Side-chain replacements in a minibinder against an Rha family regulator

How does a binder grip a surface where one part offers little but backbone, and the next offers nonpolar side chains bordered by charges? That is the problem at this site on our target, an Rha family transcriptional regulator from Bacillales. None of these binders has been made or assayed, so every structure and binding effect is a prediction.

Here is the target: MNNLAVLDKNNTLNSREVAEMVEKRHSDLLRDIETYIRYINQNAKLRSDDFFSESTYQAGTGKDYKCYEITKMGCEMIANKLTGAKGIQFTALFVQKFNKLEAKEMQTFYIPGTYAEALTLATETS

And here is the starting binder, a helical protein of 93 residues: SEKKKQAKKDEREMIEEKKRQEEEDEKREKEIREAGGGVEEKMEKFEKQRALRDIKRRMRFAKKALKTGVITQETFDDLMNYYKSKYAAAEAQ

Folding the sequences together gives this model.
Amino acid sequence: MNNLAVLDKNNTLNSREVAEMVEKRHSDLLRDIETYIRYINQNAKLRSDDFFSESTYQAGTGKDYKCYEITKMGCEMIANKLTGAKGIQFTALFVQKFNKLEAKEMQTFYIPGTYAEALTLATETS
Amino acid sequence: SEKKKQAKKDEREMIEEKKRQEEEDEKREKEIREAGGGVEEKMEKFEKQRALRDIKRRMRFAKKALKTGVITQETFDDLMNYYKSKYAAAEAQ
């Protein structure tokens, strides 16, 4: 459930993590995201699931609570609504996290785990 | 300290610049829509110019943030690589 799963799902950050990064209550961020989804849906050229994907998490007694998986594009949208230093600080944080995810993806691609898998990738991924 | 005072001043100036530019943008957008004739083409050019300007403003603020210690050199390098990529993409549109 590690690097390969992230590689297959378009790299995302969970809204609970993003809420901590922007110093907002998670419920406040959810309301903001739902507003952004409404704006995105008003434009026929855009798809909201390119920015935010609804998901759930368990807390307390095992009850499911709403969250979002947020793409890099979703993070960019959130950052554009922040003012002052918070905007560039959040941007630095998500850029670093996505850079790490992308670097891990490249490392896994080039060093798959066996010599035979590496050879196969070099011959098929032209 | 002097770096903290400068960082707060830099942030205030960036926020004020952003607000002033947003007010100018609202006026320009209204002028384009009211003038008629090629509104879609004019709006596309306006949005491109706005995107490029906004990226440059953020790059300038990041440079000041590095100088006052608000961000590290590593963070600055990551931000500048990101902003340069976004600038190139917007310029090519």

The binder's first helix lies along a target loop, Leu82 to Gly84, and reaches Ala85 just beyond it. Its second helix passes target Ile88, and its third faces a helical surface that includes target Glu76, Thr91, Ala92 and Val95. We compare each variant with its parent, the best design up to that point.

1. We begin with Arg58 to Asp in the binder's second helix, where the arginine hydrogen-bonds to target Asn80. The variant is predicted to bind more tightly and becomes the parent. Asp58 only grazes target Ile88, but the binder shifts, bringing its Tyr82 against target Phe94 while losing some other contacts, including the salt bridge from its Lys86 to target Glu76. The benefit may come from this repositioning more than from the aspartate's own contact.

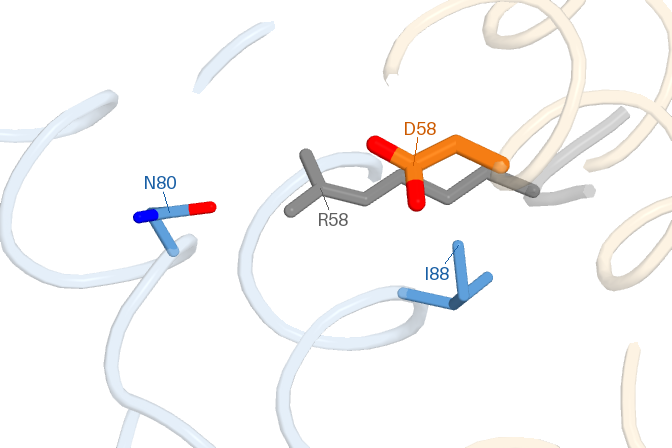
Arg58 to Asp, with the old side chain in gray, the new one in orange, and target Asn80 and Ile88 in blue. Here and below, any dashes link polar atoms that lie close in one sampled model; the text counts only contacts that most of the models share.

2. In the binder's third helix, we take Tyr82 to Ile. The tyrosine hydrogen-bonds to target Glu76 and rests against it and target Lys72, Thr91, Phe94 and Val95. This variant is predicted to bind far more weakly, and it has no reliable bound position. A short, branched side chain probably cannot span that surface, and it has no hydroxyl to offer.

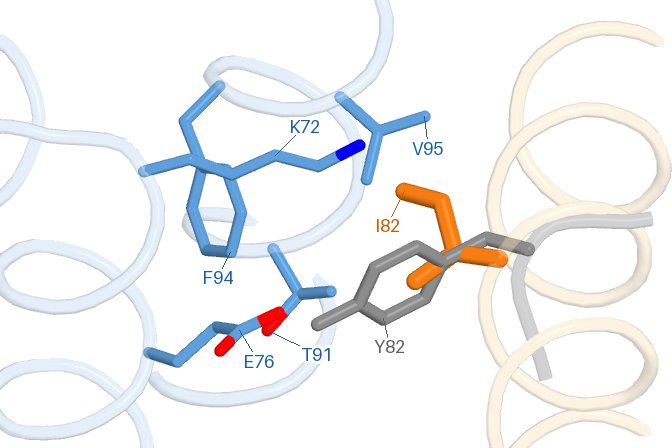
Tyr82 to Ile, overlaid on the parent's pose, with target Lys72, Glu76, Thr91, Phe94 and Val95.

3. Two third-helix replacements come together, Thr75 to Asn and Tyr83 to Met. The threonine brushes target Ala92 and Gln96, and the tyrosine brushes target Ile88 and Thr91. The pair is predicted to bind much more weakly. Asn75 settles against target Ala92, Met83 finds no lasting partner, and binder Lys18 and Phe61 lose contacts around the target loop. Those losses may outweigh new contacts with target Ile88 and Gln89, but we cannot single out either replacement.

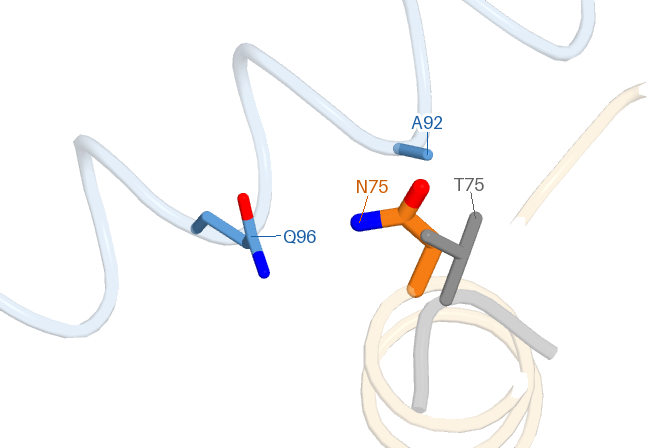
Thr75 to Asn beside target Ala92 and Gln96.

4. Now we combine Glu11 to Asn in the first helix with Phe61 to Ser in the second. Both old residues touch target Gly84, and the phenylalanine also covers target Ala85 and Ile88. The result is predicted to bind more tightly, so both replacements carry forward. In a shifted pose, Asn11 hydrogen-bonds to the backbone of target Ala85, Ser61 meets target Ile88, and binder Ile15 reaches target Gly84. Smaller side chains may fit better around the loop, though their contributions are not separated.

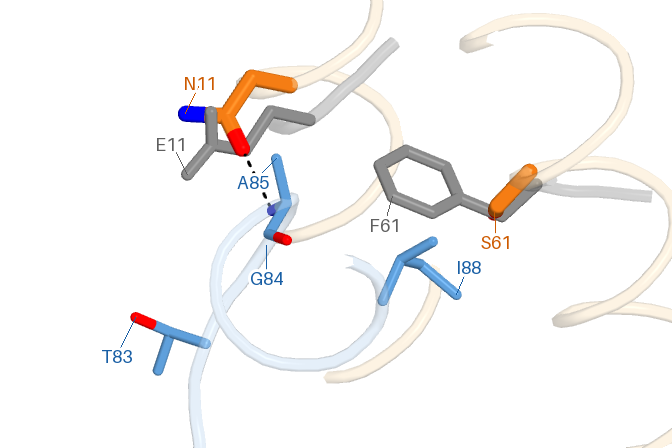
Phe61 to Ser and Glu11 to Asn, with target Thr83, Gly84, Ala85 and Ile88.

5. Binder Tyr82 to Lys replaces the ring that lies on target Thr91, Phe94 and Val95 and hydrogen-bonds to target Glu76. With lysine, the binder is predicted to bind far more weakly, and its placement is uncertain. Lysine could in principle pair with the glutamate, but a flexible charged chain seems a poor substitute for a broad, flat ring.

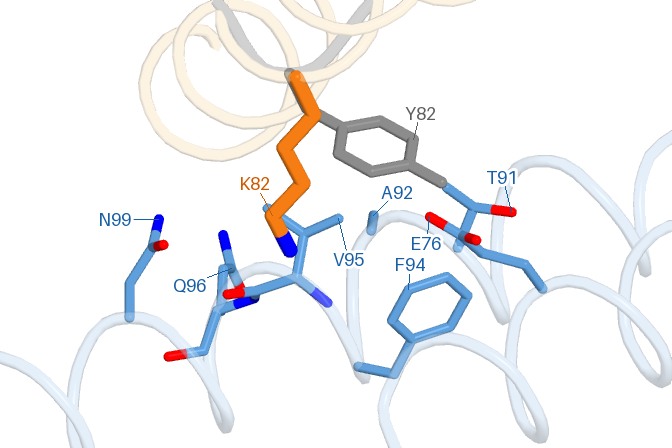
Tyr82 to Lys, overlaid on the parent's pose, with target residues including Glu76, Thr91, Phe94 and Val95.

6. This variant carries Met14 to Asn and Tyr82 to Glu. The first-helix methionine lies against target Gly84, while the tyrosine spans target Glu76 and the neighboring nonpolar patch. It is predicted to bind much more weakly, with no dependable pose. Placing a carboxylate near target Glu76 could cause repulsion, although losing the methionine may also matter.

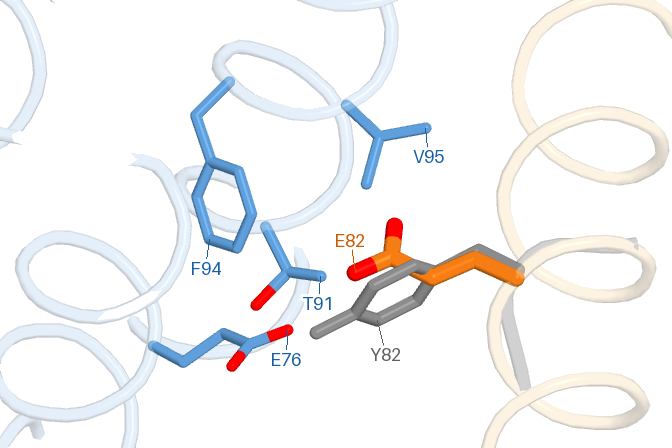
Tyr82 to Glu, overlaid on the parent's pose, with target Glu76, Thr91, Phe94 and Val95.

7. Leu79 to Met changes a third-helix residue that sits against target Thr91 and Ala92. The methionine version is predicted to bind far more weakly, and no trustworthy arrangement of the complex emerges. Both side chains are nonpolar, so the likely lesson concerns shape: branched leucine may fit here in a way that the longer, more flexible methionine does not.

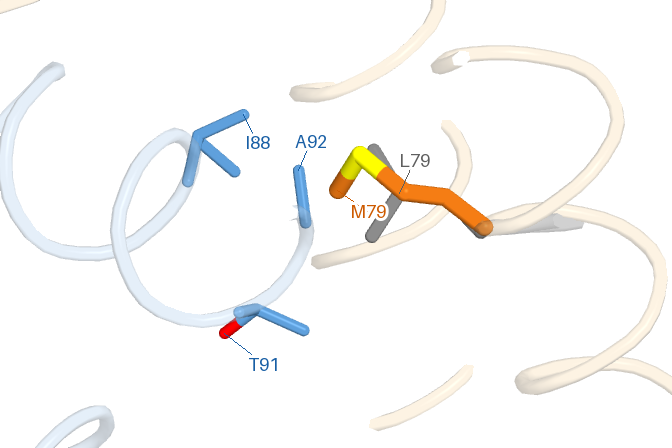
Leu79 to Met near target Ile88, Thr91 and Ala92.

8. Here we make Leu79 to Tyr together with Tyr82 to Arg. In the parent, both residues touch target Thr91, with the leucine extending to target Ala92 and the tyrosine to target Glu76, Phe94 and Val95. The combination is predicted to bind much more weakly and cannot be placed with confidence. A ring one helical turn away apparently does not make up for the one removed, and it may bring crowding of its own.

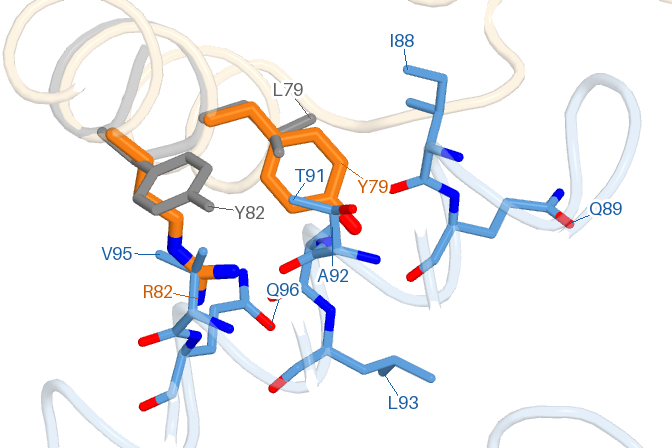
Tyr82 to Arg and Leu79 to Tyr, overlaid on the parent's pose, with target residues including Ile88, Thr91, Ala92 and Val95.

9. Asn11 to His is paired with Tyr82 to Thr. The asparagine bonds to the backbone of target Ala85, and the tyrosine bonds to target Glu76 while covering the adjacent patch. This binder is predicted to bind far more weakly, leaving no reliable contacts to inspect. Threonine keeps a hydroxyl but probably lacks the reach and surface of tyrosine; the histidine's share is unknown.

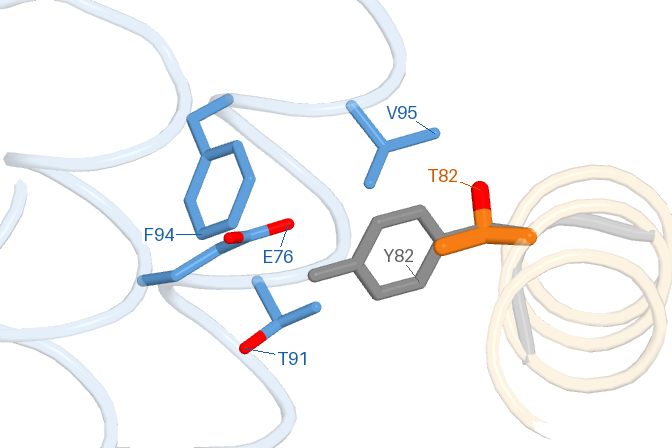
Tyr82 to Thr, overlaid on the parent's pose, with target Glu76, Thr91, Phe94 and Val95.

10. Consider Lys18 to Gln with Tyr83 to His. The first-helix lysine hydrogen-bonds to the backbone of target Asn80 and Leu82, and the tyrosine skims target Ile88 and Thr91. The variant is predicted to bind more tightly and becomes our parent. Gln18 bonds to the backbone of target Leu82 and Gly84 and leans on target Thr83. His83 has no steady contact, while binder Tyr82 gains one with target Lys72. An amide can both donate and accept hydrogen bonds, which may suit the loop, though this pair alone cannot assign the credit.

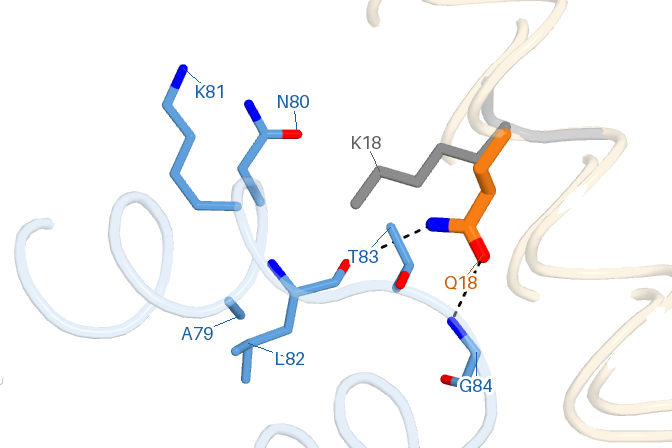
Lys18 to Gln along the target stretch from Ala79 to Gly84.

11. Next come Ile15 to His and Glu40 to Asp. The isoleucine rests on target Thr83 and Gly84, and the second-helix glutamate forms a salt bridge with target Lys45. The design is predicted to bind much more weakly. His15 keeps both loop contacts and adds a hydrogen bond to target Thr83, but Asp40 loses the salt bridge, and binder Gln18 loses its bond to target Leu82. The shorter acid may fall out of reach, or the histidine may disturb the fit at the loop.

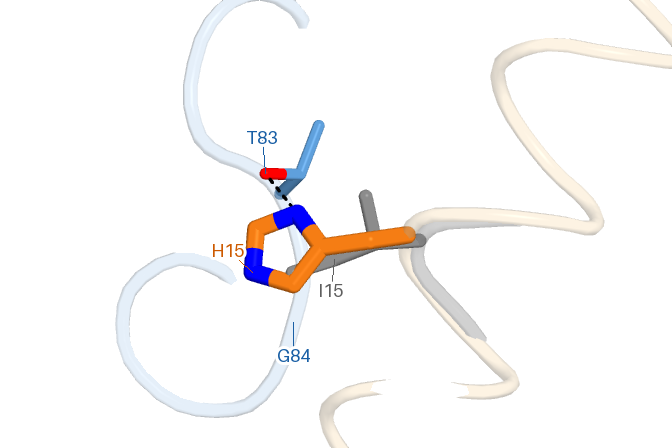
Ile15 to His at target Thr83 and Gly84, with the parent overlaid on the variant's pose.

12. We take Ile15 to Leu along with Asp78 to Met. The isoleucine contacts target Thr83 and Gly84, while the third-helix aspartate touches and hydrogen-bonds to target Gln96. Together they give a binder predicted to bind far more weakly, with an unresolved position on the target. Methionine is a poor hydrogen-bond partner, and leucine branches differently from isoleucine, so either could contribute.

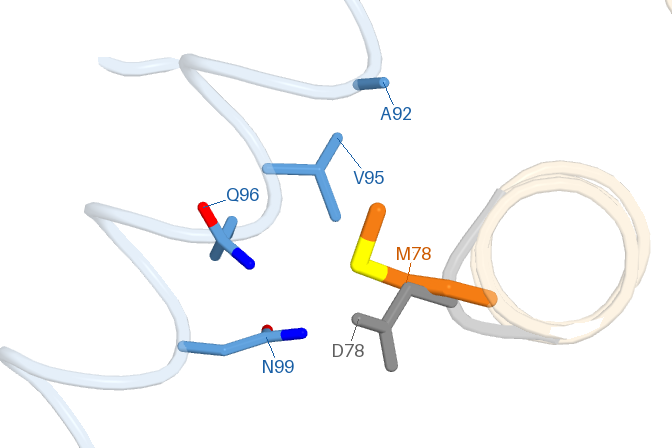
Asp78 to Met with target Ala92, Val95, Gln96 and Asn99.

13. Gln18 to Lys restores the earlier residue where glutamine bonds to the backbone of target Leu82 and Gly84 and touches target Thr83. The lysine version is predicted to bind more weakly, so glutamine stays. Lys18 bonds to the backbone of target Asn80 and Leu82, without the Thr83 and Gly84 contacts. This single replacement supports the idea that the amide matches the loop better.

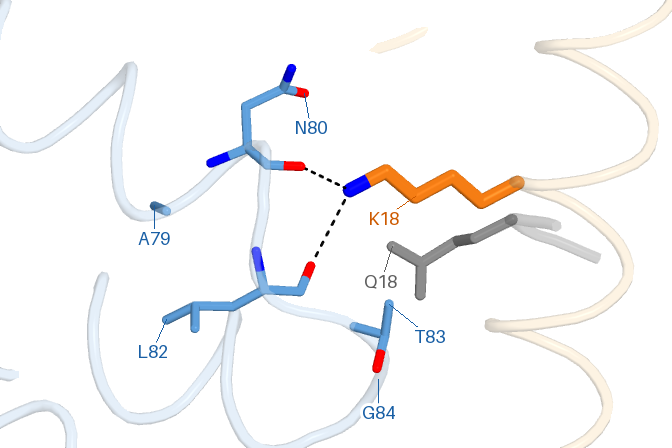
Gln18 to Lys with target Ala79, Asn80, Leu82, Thr83 and Gly84.

14. On the second helix, Asp54 to Glu accompanies Ala65 to Leu. The aspartate has no lasting target contact, and the alanine just reaches target Ile88. The variant is predicted to bind about as tightly as the parent, which we keep. Leu65 lies against target Ala85 and Ile88, and Glu54 grazes target Asn80. Other contacts appear, but binder Met14 leaves target Ile88 and binder Ile15 leaves target Gly84, so gains and losses may cancel.

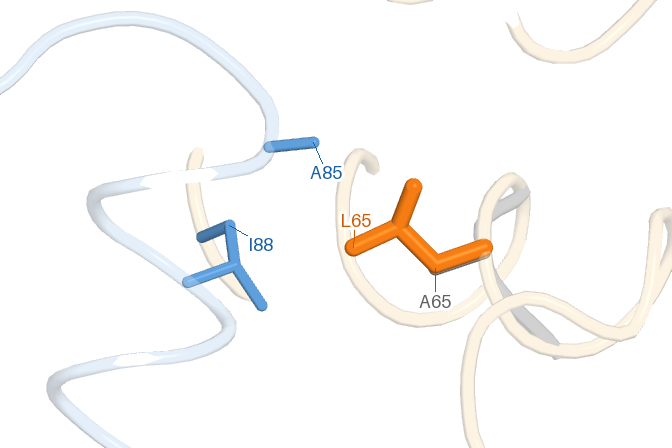
Ala65 to Leu at target Ala85 and Ile88, with the parent overlaid on the variant's pose.

15. Binder His83 to Tyr replaces a residue with no steady target partner. Predicted binding is essentially unchanged, and the parent keeps histidine. Tyr83 meets target Thr91, contacts around target Ile88 rearrange, and binder Gln18 loses its bond to target Leu82. Either ring seems acceptable here, which points to glutamine as the useful replacement in variant 10.

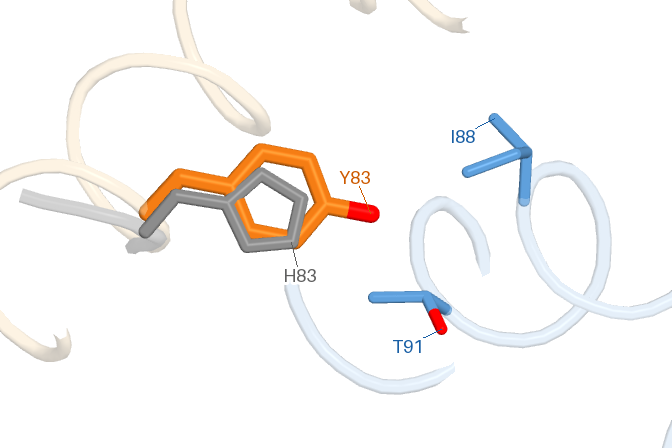
His83 to Tyr beside target Ile88 and Thr91.

16. Gln18 to Lys now comes with Ser61 to Tyr. The glutamine engages target Leu82 through Gly84, while the serine lightly touches target Ile88. This pair is predicted to bind much more weakly. The binder shifts, leaving Lys18 in only glancing contact with target Asn80 and Leu82, and Tyr61 with target Ile88. Since lysine alone costs less, the bulky ring probably adds to the penalty, perhaps by displacing the binder.

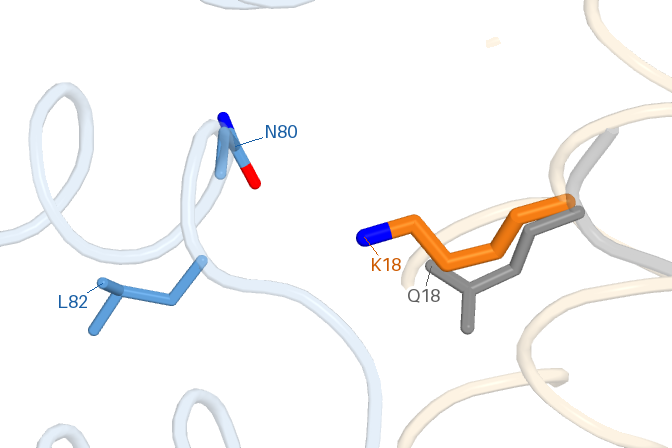
Gln18 to Lys near target Asn80 and Leu82, with the parent overlaid on the variant's pose.

17. We pair Ile15 to Ser with Glu44 to Tyr. The isoleucine covers target Thr83 and Gly84, and this second-helix glutamate makes a salt bridge to target Lys45. The variant is predicted to bind far more weakly. In an altered pose, Ser15 hardly reaches the loop and Tyr44 has no consistent partner. Lost nonpolar contact and lost charge pairing are both plausible causes.

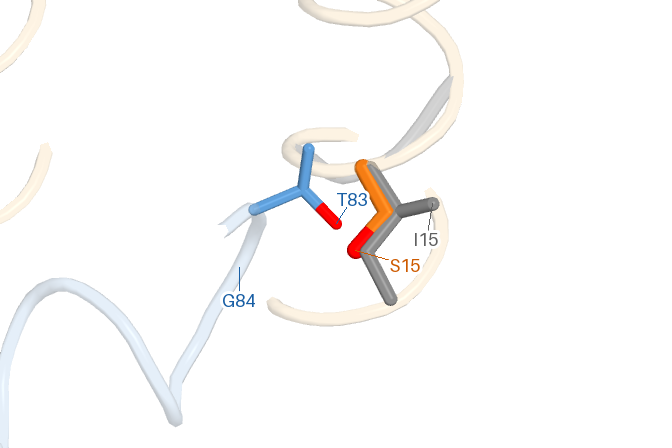
Ile15 to Ser at target Thr83 and Gly84, with the parent overlaid on the variant's pose.

18. Asn11 to Glu joins Leu79 to Ala. The asparagine hydrogen-bonds to the backbone of target Ala85, and the leucine lies over target Thr91 and Ala92. The resulting binder is predicted to bind much more weakly, without a convincing bound pose. Alanine probably leaves a gap where leucine sits, although the glutamate may share responsibility.

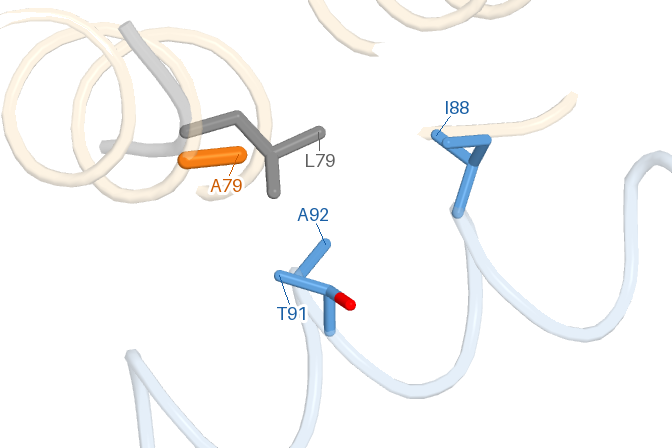
Leu79 to Ala with target Ile88, Thr91 and Ala92.

19. Gln18 to Met changes the binder residue that touches target Thr83 and bonds to the backbone on either side of it. With methionine, the design is predicted to bind far more weakly. Met18 still rests on target Thr83, but the hydrogen bonds are gone. Because the side chains are similar in size, the polar tip appears to be what matters.

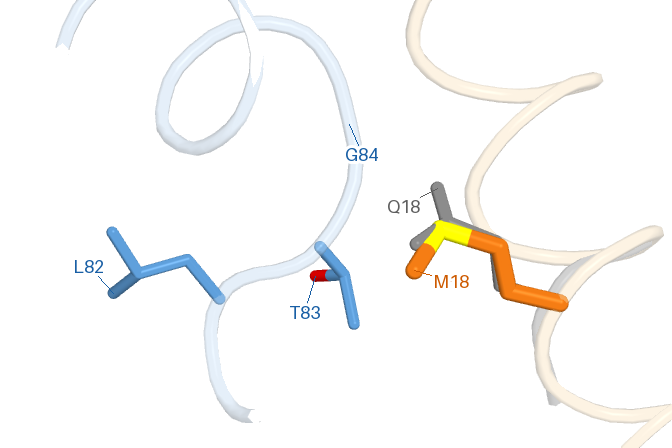
Gln18 to Met with target Leu82, Thr83 and Gly84.

The best design overall is variant 10, which is predicted to bind far more tightly than the start. It carries Glu11 to Asn, Lys18 to Gln, Arg58 to Asp, Phe61 to Ser and Tyr83 to His.

Here is its sequence: SEKKKQAKKDNREMIEEQKRQEEEDEKREKEIREAGGGVEEKMEKFEKQRALRDIKRDMRSAKKALKTGVITQETFDDLMNYHKSKYAAAEAQ

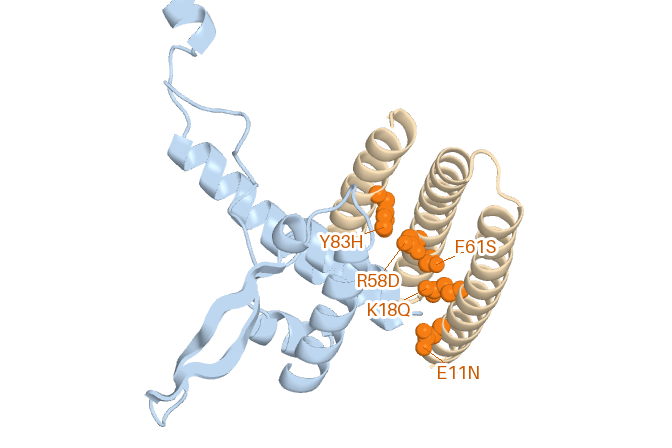
The whole final complex, with the target in pale blue, the binder in pale orange, and side chains that differ from the start as orange spheres.

So what does this target want? On its helical surface, the predictions favor binder Tyr82, with a ring to cover target Thr91, Phe94 and Val95 and a hydroxyl for target Glu76, beside a snugly fitting binder Leu79. At the target loop, they favor amides that bond to backbone, most clearly binder Gln18 and more tentatively Asn11, with nonpolar Met14 and Ile15 alongside. Around the edge, the favored design offers Glu40 and Glu44 to target Lys45, and Thr75 and Asp78 to target Gln96. The evidence for these edge residues, as for binder positions 11, 14 and 15, comes only from paired replacements.

The predictions also prefer aspartate to arginine at binder position 58, and probably a small side chain at 61, while position 83 accepts histidine or tyrosine. They argue against trading the ring of binder Tyr82 for a charged or short side chain, reshaping Leu79 even conservatively, or removing the amide of Gln18.